Reading a nanobody interface with a Catenovulum peptidylprolyl isomerase

The starting design is a nanobody that sits against its target, a peptidylprolyl isomerase from an unclassified Catenovulum, mainly through CDR3. Every structure here, and every gain, loss or neutral effect, is a computed estimate rather than a measurement.

Target sequence: MVLYAGAKKSTKPQYATVQHILSRNPDRIAEAQKQLEKGAKFEMLARKYSNCPSAKKGGDLGEFKRGVMVKPFENAVFNGKIGEIVGPIKTKFGYHLIKINFLR

Starting nanobody: QVQLVESGGGLVQAGGSLRLSCTASGRTSSIDAMAWFRQAPGKERDRVSAIESDDGATWYHDSVKGRFTISRDNAKNTVYLQMNSLKPEDTAVYYCAALRFNRDTMRLEPDYWGQGTQVTVSS

Backbone model:
């Protein structure tokens, strides 16, 4: 058995690109989830249901690196997989559905 | 308004330790997180560590993880950065910042800054 010294450092992602839907009303988030399950486009649901200004961009928050978002949001993004929709995630600002578009 | 007063910087040998303190006063109820940033000469100011006001959740830049520890004492309105195993590349001006969540950008953004304290790590 061969032991490797100096194993490769973690390649965990440091940057993410996401879209999200935010509402303080959990019923609106639940309705958005139902529509996602029926095949509605995330971007359209963000425009319809989200209370964040990003709604007019289909929920796009642009690229961000670790450390700039509140912890529950950041954990959900960086523990998820590209293409995954995660949520509902509770933050002090309401409930989020998050689509993970890119991790690098 | 929020005022931030930092202390604890100085000169230390590589491998040594320093503890930074930052005391907040004023309307501290609006603070969503406290953070430490650092700026080396010729470089941009980088986020080093943060601690959220509500639940104490912490974040560390990968370059300091395992060596630096952020903590708070709510009774004193004070946040600490314990810096161990210091390296010459840790040399910078360290800034305390009070962060506020910006609902328009969904980001924790600096709202108030301390004056900065110099940390110099000699080889």
């Amino acid at each position: 058995m061969v032991l490797y010294a100096g194993a490769k450092k973690s390649t965990k992602p440091q940057y993410a690109t996401v879209q999200h839907i935010l509402s303080r009303n959990p019923d609106r988030i639940a309705e958005a989830q139902k529509q996602l399950e029926k095949g509605a486009k995330f971007e359209m649901l963000a425009r319809k249901y989200s209370n964040c200004p990003s709604a007019k961009k289909g929920g796009d928050l642009g690229e961000f690196k670790r450390g700039v978002m509140v912890k529950p949001f950041e954990n959900a993004v960086f523990n998820g997989k590209i293409g995954e929709i995660v949520g509902p995630i509770k933050t002090k600002f309401g409930y989020h559905l998050i689509k993970i578009n890119f991790l690098r | 308004q929020v005022q931030l007063v930092e202390s604890g910087g100085g000169l230390v040998q590589a491998g040594g330790s320093l503890r930074l303190s930052c005391t907040a006063s004023g309307r501290t109820s609006s603070i969503d997180a406290m953070a430490w940033f650092r700026q080396a000469p010729g470089k941009e100011r980088d986020r080093v560590s943060a601690i959220e006001s509500d639940d104490g959740a912490t974040w560390y830049h990968d370059s300091v993880k395992g060596r630096f520890t952020i903590s708070r004492d709510n009774a004193k309105n004070t946040v600490y950065l314990q810096m161990n195993s210091l390296k010459p590349e840790d040399t910078a001006v360290y800034y305390c910042a009070a962060l506020r969540f910006n609902r328009d950008t969904m980001r924790l953004e600096p709202d108030y800054w301390g004056q900065g304290t110099q940390v110099t790590v000699s080889s």

Numbering is sequential along each chain, not by an antibody scheme. Residues belong to the binder unless introduced as the target's.

In CDR3, Met106 rests among target His20, Leu22, Cys52 and Leu61, while Arg107 and Leu108 hydrogen-bond to the target backbone. In CDR2, Glu52 bonds to the backbone of target Lys71, and Trp59 lies against target Arg66 and Gly67. Asp32 of CDR1 forms a salt bridge with target Lys92. Each new design is built on, and compared with, the best so far: the incumbent.

Q: What does Phe101→Ile/Leu108→Met do?

A: Predicted binding is improved, and both mutations are kept. Ile101 retains the contacts with target Val70 and Phe93. Met108 keeps the backbone bond to target Val68 and adds contact with target Met69, while Met106 gains a backbone bond to target Val70. The loop may fit more closely, though this design cannot apportion the credit.

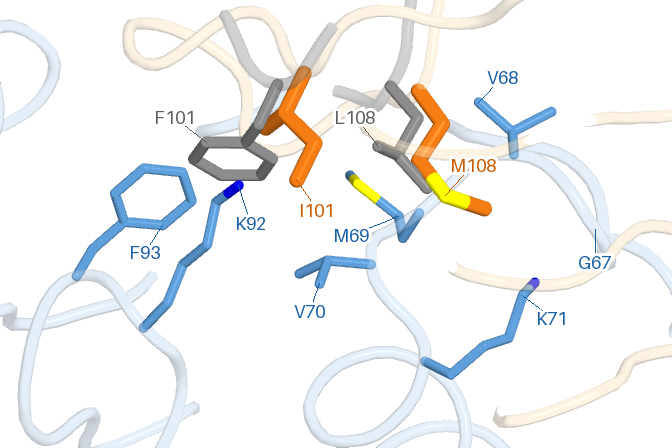
Phe101→Ile/Leu108→Met near target Val68, Met69, Val70 and Phe93, with old side chains gray, new ones orange and target residues blue. Here and below, any dashes link polar atoms that lie close in one sampled model; only those that persist from model to model count as bonds in the text.

Q: How does Trp59→Glu fare?

A: It ranks worse. The ring's packing against target Arg66 and Gly67 disappears, and the new carboxylate sits near target Glu74, which probably repels it.

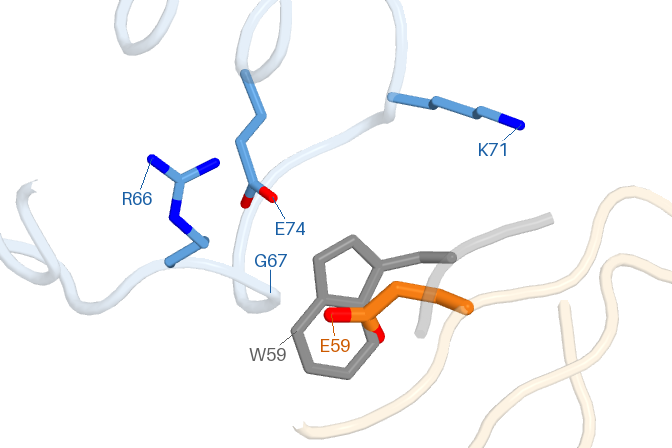
Trp59→Glu with target Arg66, Gly67 and Glu74.

Q: What follows from Arg103→Phe in CDR3?

A: It is predicted to be advantageous and joins the incumbent. Arginine touches target Phe93 but lies near the like charge of target Arg24. Phenylalanine keeps that packing and adds target Leu22, Cys52 and Pro53. A neutral side chain plausibly suits this nonpolar patch better.

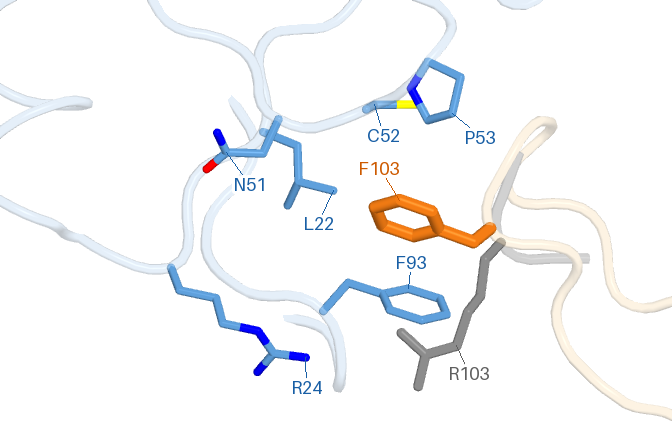
Arg103→Phe among target Leu22, Arg24, Cys52, Pro53 and Phe93.

Q: What about the reversion Ile101→Phe?

A: Predicted binding is reduced, so Ile101 stays. Both residues touch target Val70 and Phe93, but with the ring, Asp54 replaces Asp32 as the partner of target Lys92, and Glu52 leaves target Val70. The extra bulk may disturb its neighbours.

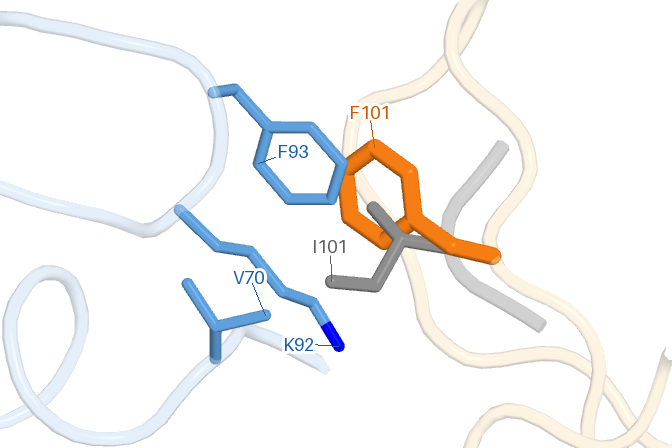
Ile101→Phe beside target Val70, Lys92 and Phe93.

Q: What is the effect of Met106→Lys?

A: It is predicted to be severely damaging. Methionine nestles among target His20, Leu61, Met69, Phe93 and His96, whereas the lysine design cannot be placed reliably. Burying a charge in this largely nonpolar pocket is probably costly.

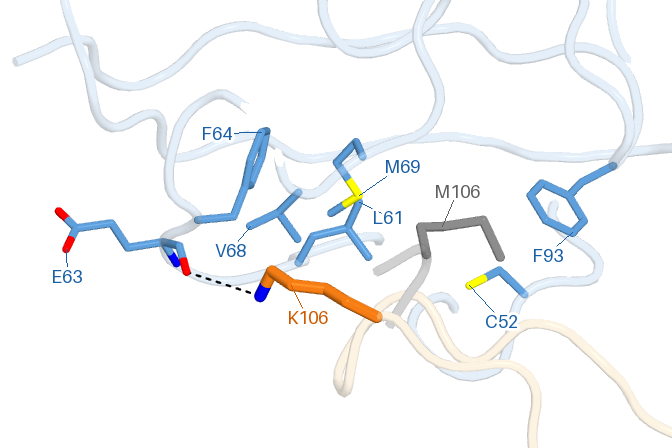
Met106→Lys with target Leu61, Met69 and Phe93.

Q: Where does Trp59→Asp rank?

A: It ranks far worse. Aspartate forms a salt bridge with target Lys71, but it approaches target Glu74 and forfeits the ring's packing. One new ion pair apparently cannot cover those costs.

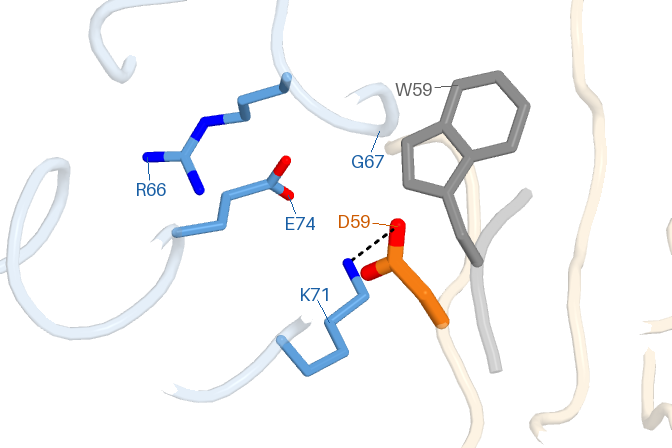
Trp59→Asp near target Arg66, Gly67, Lys71 and Glu74.

Q: How does Glu52→Ile compare?

A: By the model, this design is much less likely to bind. Isoleucine touches target Lys71, but its side chain cannot hydrogen-bond to that residue's backbone, and contact with target Val70 goes too. The missing bond is a likely cause.

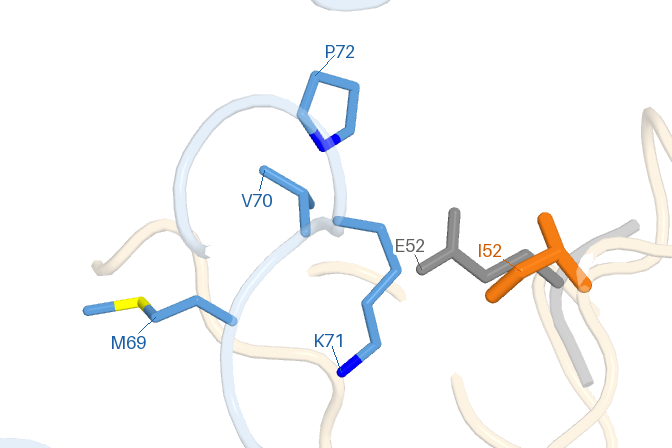
Glu52→Ile beside target Val70 and Lys71.

Q: What happens with Asp32→Asn/Arg107→Lys?

A: Predicted binding is greatly reduced. Asn32 loses the salt bridge to target Lys92, although Glu52 and Asp54 now pair with that lysine. Arg107 bonds to the backbones of target Leu61 and Glu63, whereas Lys107 reaches only the latter. Either mutation, or both, could be responsible.

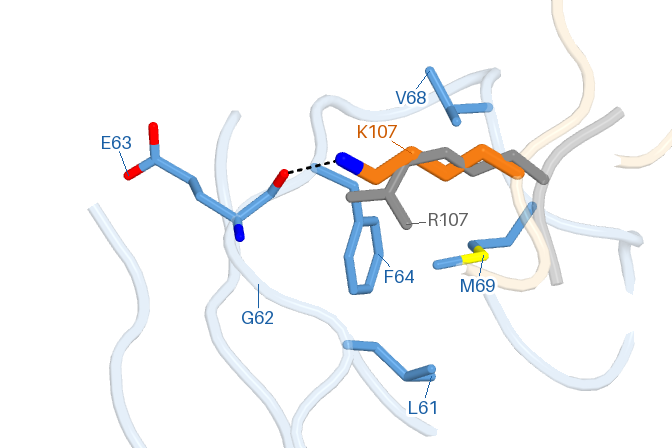
Arg107→Lys with target Leu61, Glu63 and Phe64.

Q: What does Arg107→Met do?

A: It is predicted to be very harmful. Methionine still lies against target Val68 and Met69 and adds target Phe64, but both hydrogen bonds to the backbone vanish. Packing alone seems a poor substitute for arginine's polar tip.

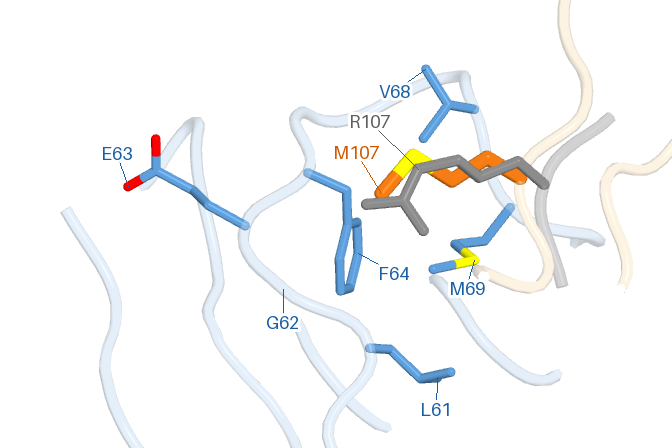
Arg107→Met near target Leu61, Glu63, Val68 and Met69.

Q: How does Asp32→Asn/Met106→Ala fare?

A: It ranks far worse, and the model finds no dependable arrangement for the complex. Asparagine removes the charge facing target Lys92, and alanine would presumably leave methionine's pocket underfilled. The two effects cannot be separated here.

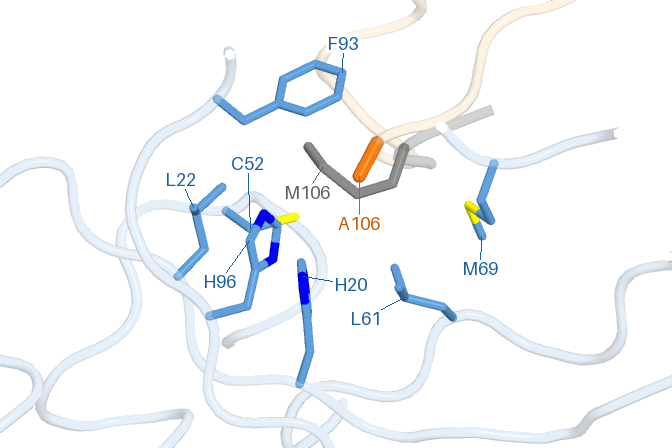
Met106→Ala among target His20, Leu61, Met69, Phe93 and His96.

Q: What comes of Phe103→Met?

A: It is predicted to be tolerated, ranking about the same, so the incumbent keeps Phe103. Methionine retains target Phe93 but gives up target Leu22, Cys52 and Pro53. Those contacts may therefore matter less than being rid of arginine's charge.

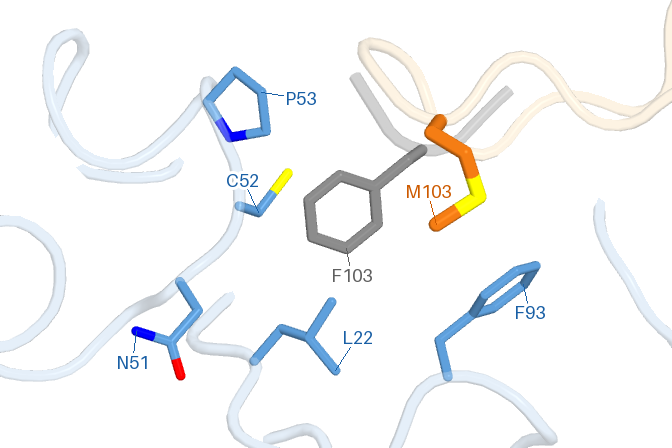
Phe103→Met with target Leu22, Cys52, Pro53 and Phe93.

Q: And Met106→Glu?

A: Predicted binding is reduced. Of methionine's pocket contacts, glutamate keeps only target Phe93. With both charges now disfavoured, the pocket appears to prefer a nonpolar occupant.

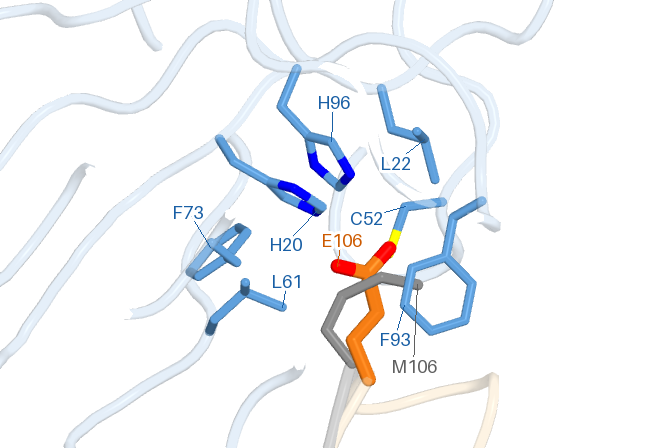
Met106→Glu near target His20, Leu61, Phe93 and His96.

Q: What is the effect of Asp32→Tyr?

A: It is predicted to be harmful. Tyrosine touches and hydrogen-bonds to target Lys92 but cannot form the salt bridge, and Glu52 loses its bond to the backbone of target Lys71. Both lost charge and added bulk may contribute.

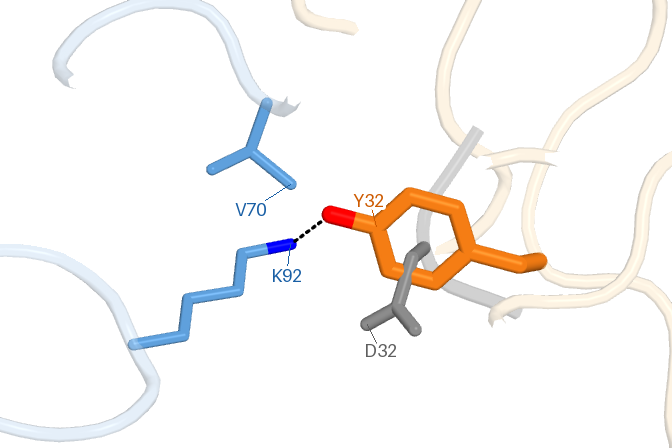
Asp32→Tyr beside target Val70 and Lys92.

Q: Where does Phe103→Ile rank?

A: It ranks worse. Isoleucine keeps only target Phe93, just as the tolerated methionine does, so these contacts do not explain the difference. Its branched shape may adapt less readily.

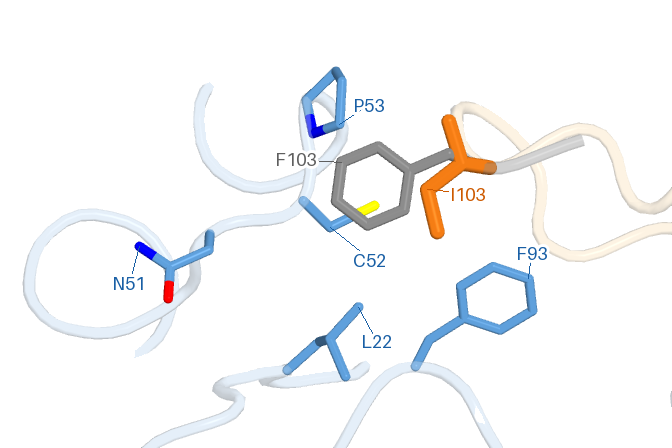
Phe103→Ile with target Leu22, Cys52, Pro53 and Phe93.

Q: What follows from Asp55→Ser in CDR2?

A: It is predicted to be helpful and is carried forward. Neither residue makes lasting contact with the target, and the contacts elsewhere offer no explanation.

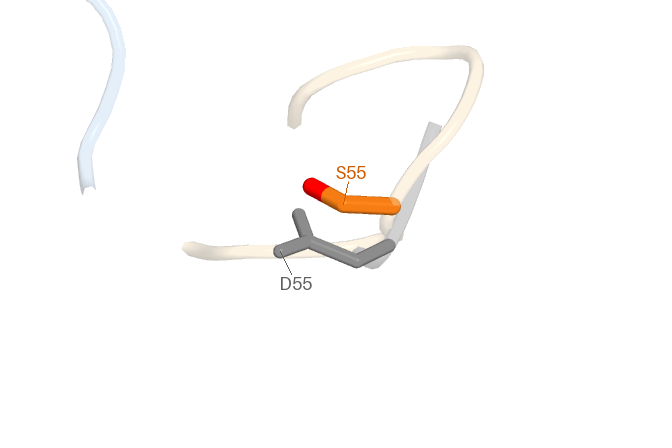
Asp55→Ser, with no target residue close enough to draw.

Q: How does Arg107→Tyr compare?

A: The model makes binding far less likely and cannot settle on a placement. A rigid phenol probably cannot reproduce arginine's bonds to the backbones of target Leu61 and Glu63.

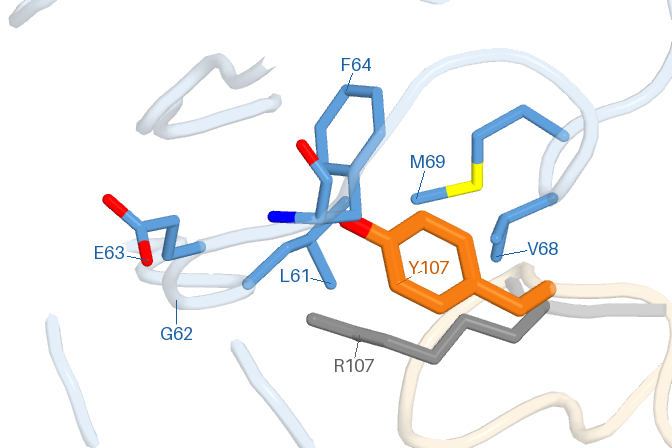
Arg107→Tyr laid onto the incumbent's pose, near target Leu61, Glu63, Val68 and Met69.

Q: What does Thr105→Val in CDR3 do?

A: Predicted binding is sharply reduced. Both residues only graze target Leu61 and Met69, so their own contacts do not explain it. Nearby, Ile101 loses target Lys92, Phe103 loses target Leu22, and Met106 trades target His96 for target Cys52. Threonine's hydroxyl may help shape the loop.

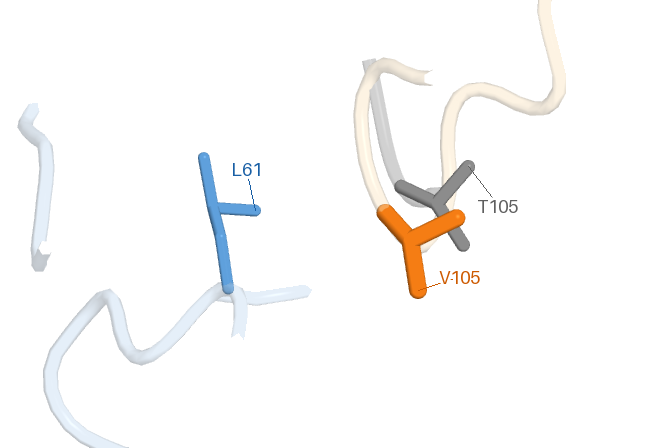
Thr105→Val beside target Leu61.

The best design overall carries Asp55→Ser/Phe101→Ile/Arg103→Phe/Leu108→Met. It ranks far better than the start, and its interface is predicted with confidence.

Final nanobody: QVQLVESGGGLVQAGGSLRLSCTASGRTSSIDAMAWFRQAPGKERDRVSAIESDSGATWYHDSVKGRFTISRDNAKNTVYLQMNSLKPEDTAVYYCAALRINFDTMRMEPDYWGQGTQVTVSS

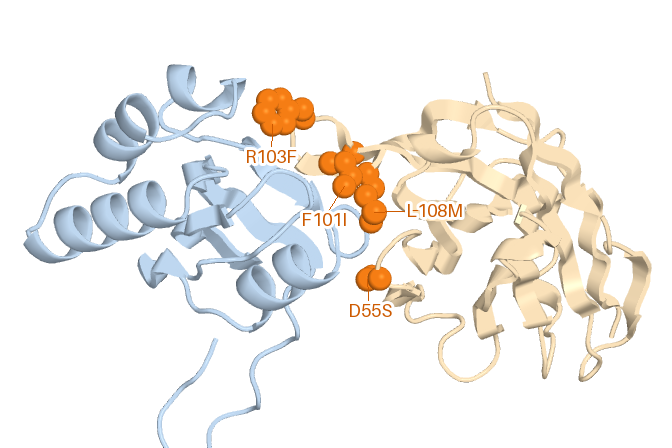
The final complex, with the target pale blue, the binder pale orange and side chains that differ from the start as orange spheres.

Against this target, the predictions favour a CDR3 that combines nonpolar packing with hydrogen bonds to the target backbone. Met106 fills the pocket, and Arg107 bonds to target Leu61 and Glu63. Position 101 prefers isoleucine to phenylalanine, while position 103 suits phenylalanine or methionine. Met108 fits beside target Met69 and Val70, though it is never tested alone. Outside CDR3, the predictions favour an acidic Asp32 facing target Lys92, a hydrogen-bonding Glu52 at target Lys71, and the broad ring of Trp59 over target Arg66 and Gly67.

They disfavour charge at 106, acids at 59, arginine or isoleucine at 103, and replacements that sacrifice the polar contacts at 32, 52 or 107. They also prefer threonine to valine at 105 and serine to aspartate at 55, so residues with little or no target contact still deserve attention.